Biochemist: The target is a bacterial Tram-like protein.

Target sequence: MNQELSDILIKHGLVLKNTKFLDIHAFSKKKKLICIYGENTNKQCCLILFSFTKSKILLKESLDFEDIFQNISQTLDLNFQNYFIFHQALICSKAKEYLATKGIKNHAFM

Starting minibinder sequence: MYKNMSKEQLEIALKKLEKKLKRVQRERKRAKSKIRKAALTKKELMVKFYIMLVEYYLDDKNQ

Folding the sequences together gives this model.
Amino acid sequence: MNQELSDILIKHGLVLKNTKFLDIHAFSKKKKLICIYGENTNKQCCLILFSFTKSKILLKESLDFEDIFQNISQTLDLNFQNYFIFHQALICSKAKEYLATKGIKNHAFM
Amino acid sequence: MYKNMSKEQLEIALKKLEKKLKRVQRERKRAKSKIRKAALTKKELMVKFYIMLVEYYLDDKNQ
């Protein structure tokens, strides 16, 4: 059942265990975002957003993603060692640079 | 794997997933315990994830 998800993650060098889908409606009203968390092979906590939005990801969207991650971390009282955005749309260079300055990795999946 | 499916196979899969989503949503609405509601919410999110993934693969095949 999670084979397709695992294959997407492995393609980008990410192997997770104990993965769980997280309800983020308290933090974001965006309908095409799915949040997953789990542990990588180094026992580090990873937080992942999948964006199915087709519109190009601009700086505003990157700020929104960071805010969502911060709110999740604060609400769960957990420090995540790795943050990922998997996205269908193209991402503008300013948005990509911003994510990088915040230690958030981005992958175009597929 | 959805990635390897034909357009027709993906359309059939999408209809099945949409029916599953409606069923999960009804079960969640009827559920009385917090534990069961939370489990059904996780299942709903998983089904929504695969619906959007199948829609992505369909869109890719049409372009």

Structural biologist: All the structures and outcomes here are computed predictions, with no experimental check.

Biochemist: The starting design is our first template, the running best against which a trial is compared. Does L53Y sacrifice binding strength?

Structural biologist: Yes, a great deal of predicted strength is sacrificed. Leu53, in the binder's second helix, fits against the target's Glu4, Ile8 and Phe52. With tyrosine there, the binder cannot be placed reliably, perhaps because the larger, hydroxyl-bearing ring is awkward in a space suited to leucine.

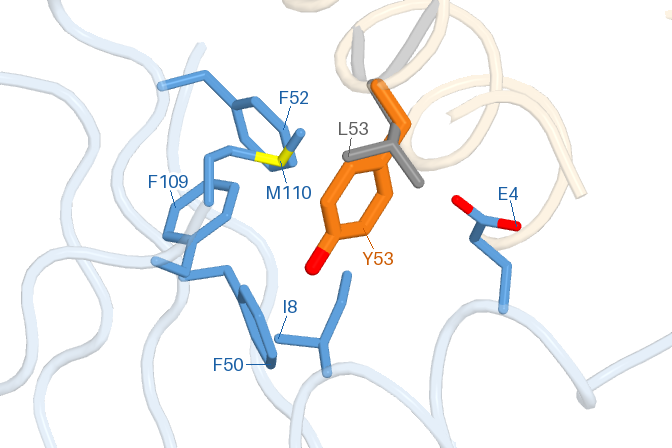
L53Y laid onto the template's pose, with the old side chain gray, the new one orange, and target residues including Glu4, Ile8 and Phe52 blue. Only one of the repeated predictions is pictured each time, with dashes for its possible hydrogen bonds; the description keeps to bonds found in a majority of the models.

Biochemist: How would R28K change the interaction with the target?

Structural biologist: It likely wouldn't change it, as the two are predicted to bind about equally. Position 28 lies in the binder's first helix, where neither arginine nor lysine makes a consistent contact with the target. The template keeps Arg28.

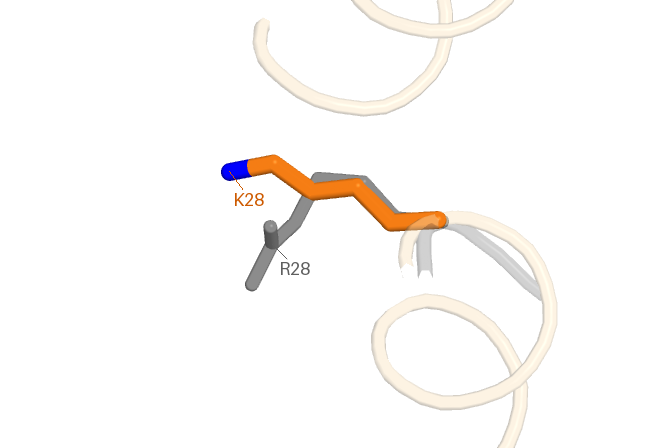
R28K, with no target residue near enough to be drawn.

Biochemist: True or false: the M1S variant would outperform the template in binding the target.

Structural biologist: True, it is predicted to outperform it. In the binder's opening loop, Met1 rests against the target's Glu4 and Asp7, whereas serine forms a hydrogen bond to Glu4. A small hydroxyl donor plausibly suits this acidic patch better than a greasy chain. Binder Tyr56 also gains contact with target Phe109. M1S is carried into the template.

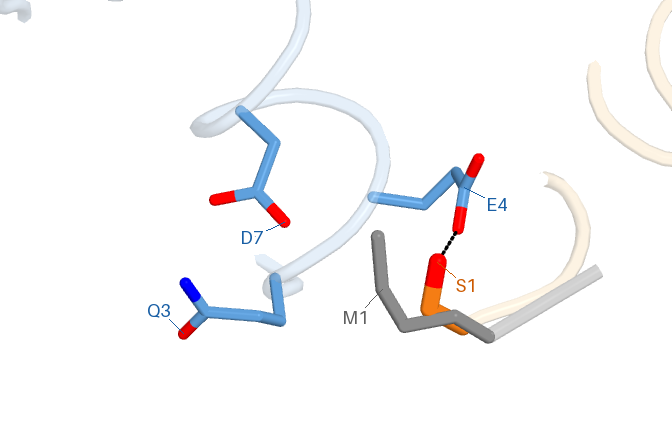
M1S beside the target's Gln3, Glu4 and Asp7.

Biochemist: After Y50H, how well does this binder bind?

Structural biologist: Probably far less well than before, going by the prediction. Tyr50, in the binder's second helix, lies against target Asn2 and hydrogen-bonds to it. The histidine variant has no dependable binding arrangement. Histidine can form hydrogen bonds too, but it may be too short to reach the same partner.

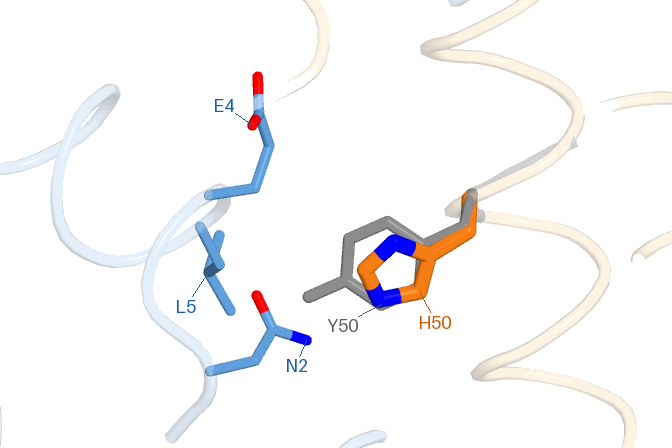
Y50H superimposed on the template's pose, near the target's Asn2, Glu4 and Leu5.

Biochemist: Does M46W sacrifice binding strength?

Structural biologist: Yes, modelled strength falls sharply. Met46, on the binder's second helix, leans on the ring of target Phe21, and with tryptophan the placement of the binder becomes uncertain. Both side chains are hydrophobic, so the likely difficulty is fitting a bulky, rigid indole where a slender chain sat.

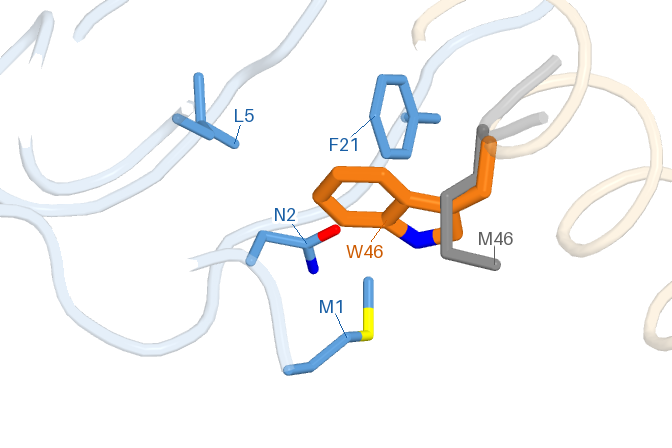
M46W with the target's Met1, Asn2, Leu5 and Phe21.

Biochemist: How would K42E change the interaction with the target?

Structural biologist: It would be expected to strengthen it. Lys42, in the binder's second helix, only grazes target Phe21, and in the starting design it sits near another positive charge, target Lys20. Glutamate settles against both and hydrogen-bonds to the Phe21 backbone. Its ability to accept that bond, together with a more compatible charge, probably explains the gain.

Meanwhile, binder Tyr50 comes to rest against target Met1, and its hydrogen bond with target Asn2 shifts to that residue's backbone. K42E joins M1S in the template.

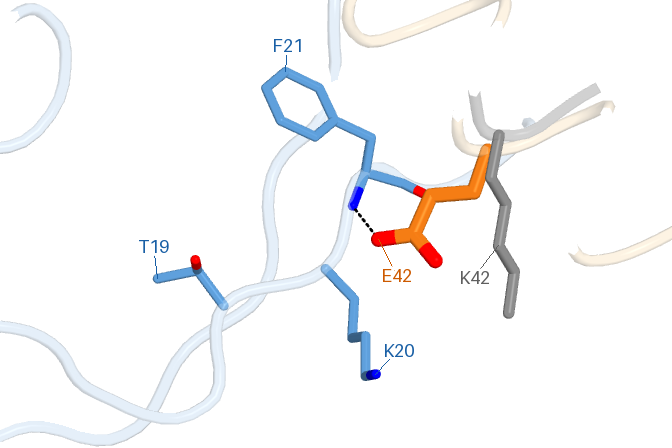
K42E next to the target's Thr19, Lys20 and Phe21.

Biochemist: True or false: the Y2F variant would outperform this template.

Structural biologist: False, the two are predicted to roughly tie. Tyr2, in the binder's opening loop, touches the target's Met1 and Glu4 and hydrogen-bonds to Glu4 through its own backbone. Phenylalanine loses the Met1 contact but keeps both interactions with Glu4, suggesting that the hydroxyl is dispensable. Binder Tyr50 also shifts, leaving target Met1 and the Asn2 backbone for a different hydrogen bond and a contact with Asn2. Tyr2 stays.

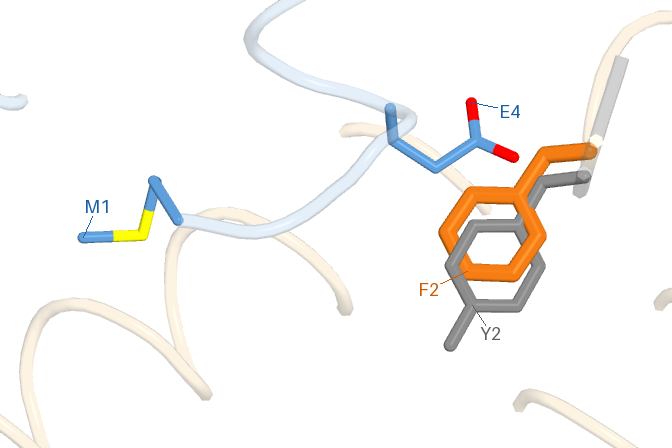
Y2F alongside the target's Met1 and Glu4.

Biochemist: After F49I, how well does the binder hold on to the target?

Structural biologist: Much less well than before, according to the prediction. Phe49 reaches from the binder's second helix into a hydrophobic cluster formed by the target's Leu5, Phe21, Ile34, Phe50 and Phe52. No convincing complex emerges with isoleucine. It is greasy too, but its short, branched shape probably cannot fill the space that the flat ring occupies.

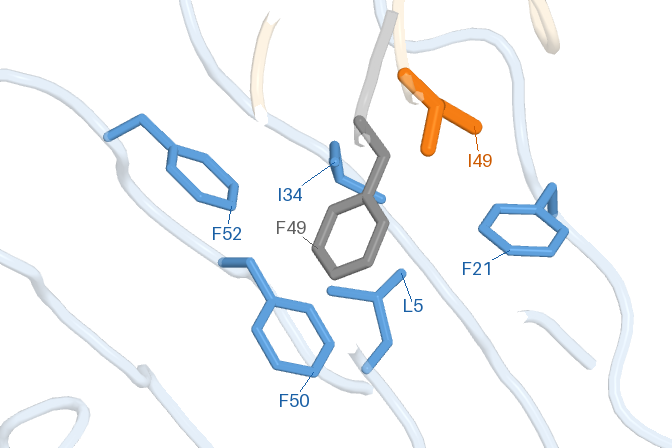
F49I among the target's Leu5, Phe21, Ile34, Phe50 and Phe52.

Biochemist: Does M52Y sacrifice binding strength?

Structural biologist: Yes, and the predicted loss is large. Met52, in the binder's second helix, lies along the target's Lys32, Ile34 and Phe52. Tyrosine leaves the binder without a well-defined position. Methionine can bend to follow that surface, while a stiff aromatic ring may crowd it.

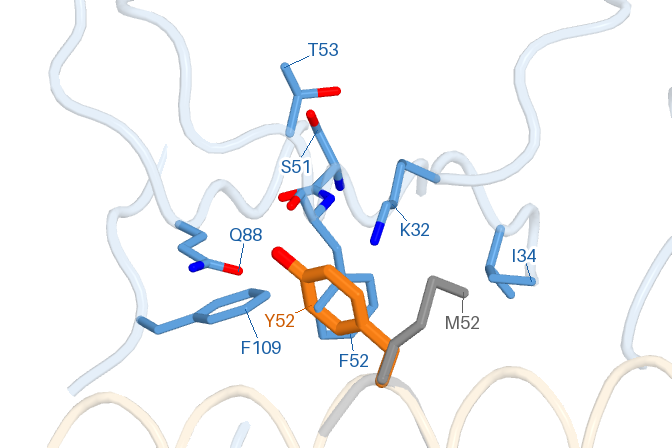
M52Y overlaid on the template's pose, with target residues including Lys32, Ile34 and Phe52.

Biochemist: How would K3F change the interaction?

Structural biologist: It likely wouldn't, since computed binding stays about level. Lys3, in the binder's opening loop, makes only glancing contact with target Glu4. Phenylalanine reaches target Met110, and its backbone hydrogen-bonds to Glu4. The contacts don't explain why these additions bring no benefit. The template keeps Lys3.

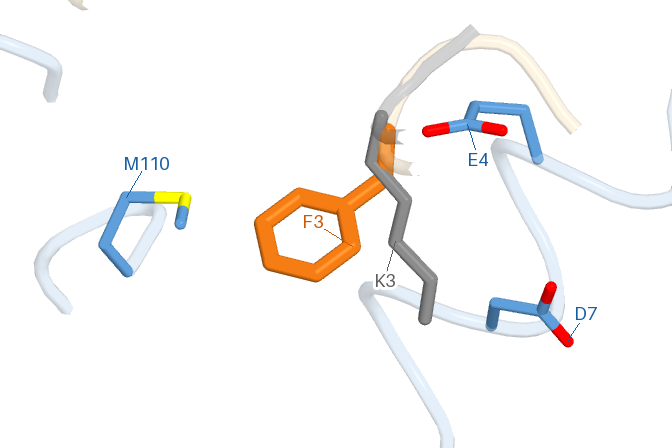
K3F near the target's Glu4, Asp7 and Met110.

Biochemist: True or false: the Y57W variant would bind the target better than the template does.

Structural biologist: False, they would be expected to finish about even. Tyr57, late in the binder's second helix, hydrogen-bonds to target Glu4. Tryptophan exchanges that bond for contact with target Met110, while binder Tyr56 loses touch with target Phe109. The new hydrophobic contact may roughly offset the losses. Tyr57 is retained.

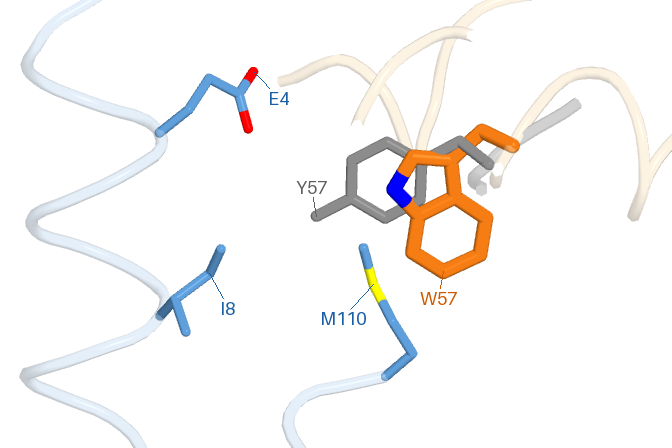
Y57W with the target's Glu4, Ile8 and Met110.

Biochemist: After M52S, how well does this binder bind?

Structural biologist: Probably less well than before, as modelled. Where binder Met52 spans the target's Lys32, Ile34 and Phe52, serine reaches only Phe52. A small polar side chain seems to leave much of that surface uncovered.

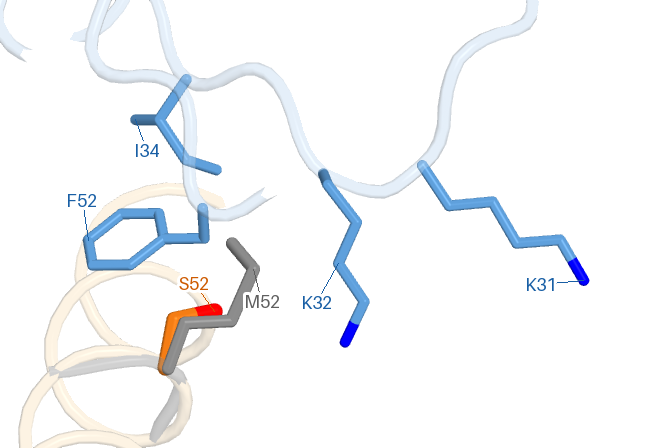
M52S facing the target's Lys31, Lys32, Ile34 and Phe52.

Biochemist: Does L45R sacrifice binding strength?

Structural biologist: Yes, predicted binding is far weaker. Leu45, on the binder's second helix, nestles against the target loop of Phe21, Leu22 and Asp23. Arginine might look like a partner for that aspartate, but the variant yields no trustworthy bound structure. The site probably needs a compact hydrophobic group more than a long, charged one.

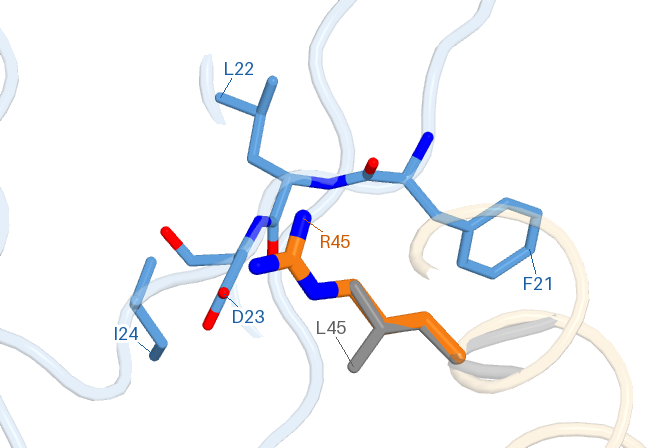
L45R placed on the template's pose, beside the target's Phe21, Leu22, Asp23 and Ile24.

Biochemist: How would F49A change the interaction with the target?

Structural biologist: It is predicted to weaken it severely. Alanine removes the ring through which binder Phe49 meets the target's Leu5, Phe21, Ile34, Phe50 and Phe52, and the binder no longer docks with any certainty. A lone methyl group would presumably leave a hole in that hydrophobic cluster.

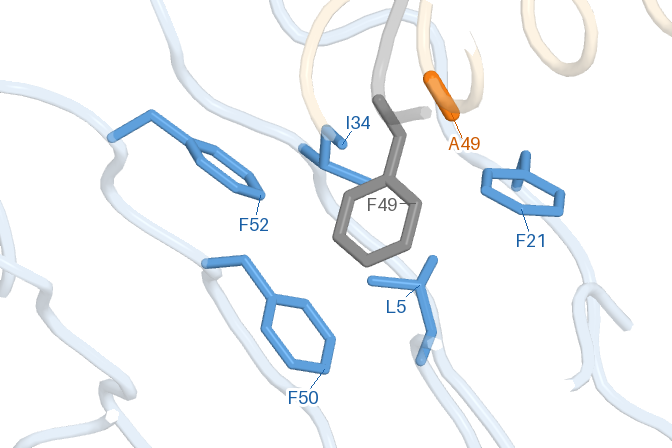
F49A surrounded by the target's Leu5, Phe21, Ile34, Phe50 and Phe52.

Biochemist: True or false: the E42L variant would outperform the template.

Structural biologist: False, it is predicted to underperform. Binder Glu42 contacts the target's Lys20 and Phe21 and hydrogen-bonds to the Phe21 backbone. Leucine merely brushes the target's Phe21 and Asp23, and binder Leu45 loses its own contact with Phe21. This suggests that glutamate offers more than the absence of a positive charge, with its polar group helping to hold the helix against the target loop. Glu42 stays.

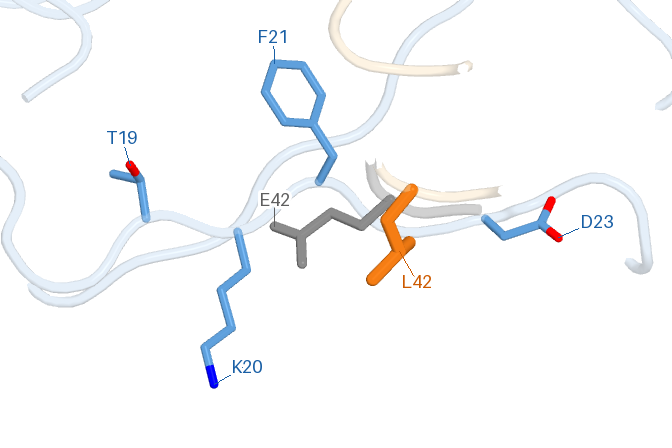
E42L near the target's Thr19, Lys20, Phe21 and Asp23.

Biochemist: After F49M, how well does this binder bind?

Structural biologist: Less well than before, the prediction suggests. Methionine keeps the contacts of binder Phe49 with the target's Phe21, Ile34, Phe50 and Phe52, but trades Leu5 for Ile36. Binder Tyr50 also moves from target Met1 to Asn2 and loses its hydrogen bonds to both backbones. A long, flexible chain seems to fill the site better than isoleucine or alanine, though less snugly than the aromatic ring.

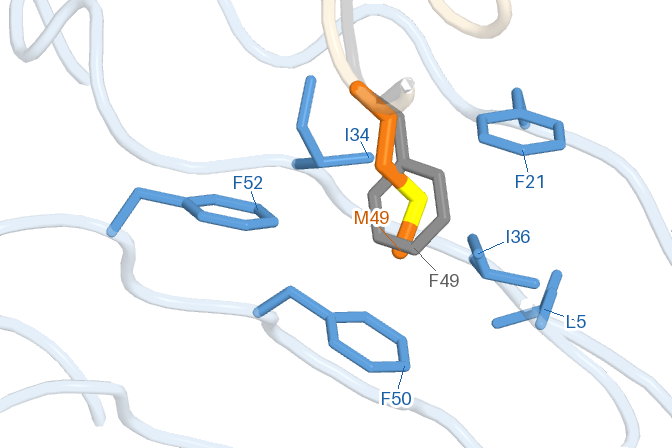
F49M amid the target's Leu5, Phe21, Ile34, Ile36, Phe50 and Phe52.

Biochemist: Does M52Q sacrifice binding strength?

Structural biologist: Yes, computed strength is sacrificed. Glutamine at binder position 52 still touches target Phe52 but loses methionine's contacts with target Lys32 and Ile34. The two side chains are similar in length, so reach alone appears insufficient. Taken with serine and tyrosine, this points to a need for a chain that is long, slim and nonpolar.

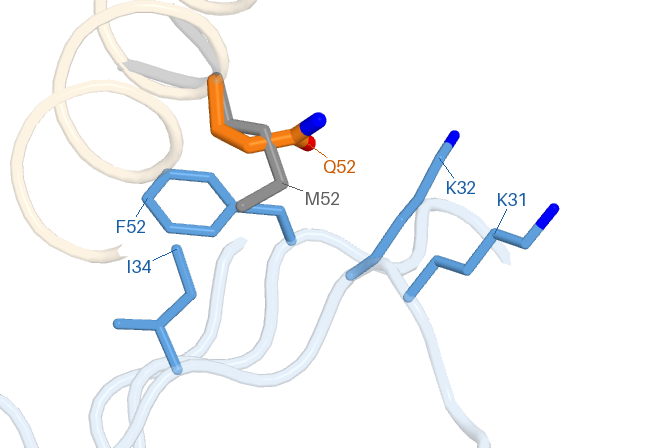
M52Q opposite the target's Lys31, Lys32, Ile34 and Phe52.

Biochemist: With M1S+K42E in the template, how would L53Y change the interaction?

Structural biologist: It would be expected to weaken it, although this time the complex can be modelled. Tyrosine keeps leucine's contacts with the target's Glu4 and Ile8, but leaves Phe52 for Phe109 and Met110. Binder Tyr56 loses target Phe109, and binder Tyr57 swaps its hydrogen bond to Glu4 for contact with Met110. Binder Tyr50 gains a hydrogen bond to the backbone of target Leu5, but the larger ring apparently disturbs more than it adds.

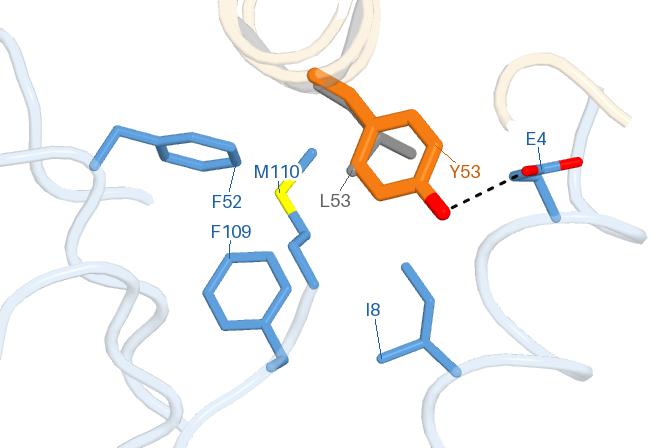
L53Y with the target's Glu4, Ile8, Phe52, Phe109 and Met110.

Biochemist: True or false: the M46V variant would outperform the template in binding the target.

Structural biologist: False, the prediction is close to a tie. Valine at binder position 46 touches target Phe21, as methionine does. Binder Tyr50 gives up target Met1 and the Asn2 backbone, instead lying against Asn2 with a different hydrogen bond. Position 46 seems to tolerate a smaller hydrophobic residue much more readily than the bulk of tryptophan. The template keeps Met46.

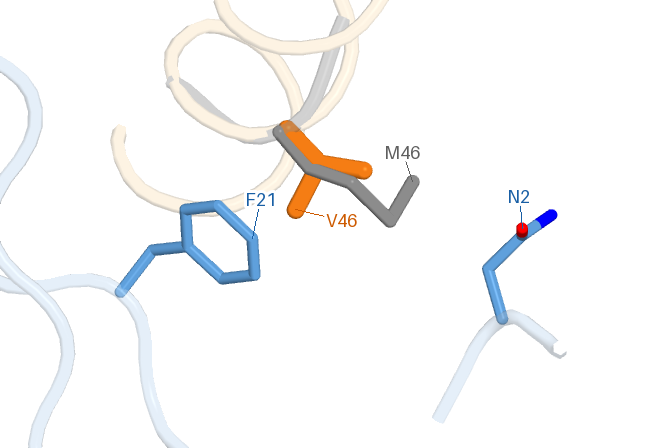
M46V beside the target's Asn2 and Phe21.

Biochemist: Which design ranks highest overall?

Structural biologist: The M1S+K42E variant, which is predicted to bind far better than the starting design and has a confidently modelled interface.

Its sequence: SYKNMSKEQLEIALKKLEKKLKRVQRERKRAKSKIRKAALTEKELMVKFYIMLVEYYLDDKNQ

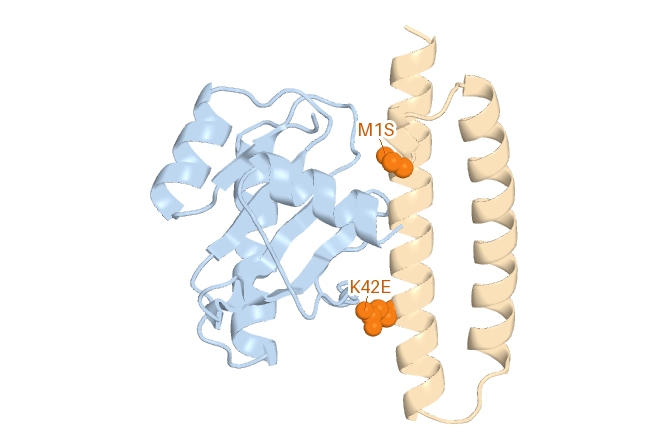
The whole final complex, with the target pale blue, the binder pale orange, and the side chains changed by M1S+K42E as orange spheres.

Biochemist: What does this target want from a binder?

Structural biologist: The predictions favor a closely fitted hydrophobic face on the binder's second helix. Phe49 supplies an aromatic ring for the cluster around the target's Phe21, Ile34 and Phe52. Around it, the binder does well with leucine at 45 and 53, a slim nonpolar methionine at 52, and a modest hydrophobic residue, methionine or valine, at 46.

At the edges they favor polar partners: binder Glu42 for the backbone of target Phe21, binder Ser1 for target Glu4, and binder Tyr50 for the target's Met1 and Asn2. Binder Thr41 and Tyr56 also make contact, and binder Asp59 forms a salt bridge with target Lys54, but no trial tests their importance. The mutations tried at binder positions 2, 3, 28 and 57 make little predicted difference.

On the binder, the predictions argue against replacing the ring at 49 with a nonaromatic chain, putting tryptophan at 46 or tyrosine at 52 or 53, and making 52 polar. They also disfavor arginine at 45, histidine at 50, and lysine or leucine in place of glutamate at 42.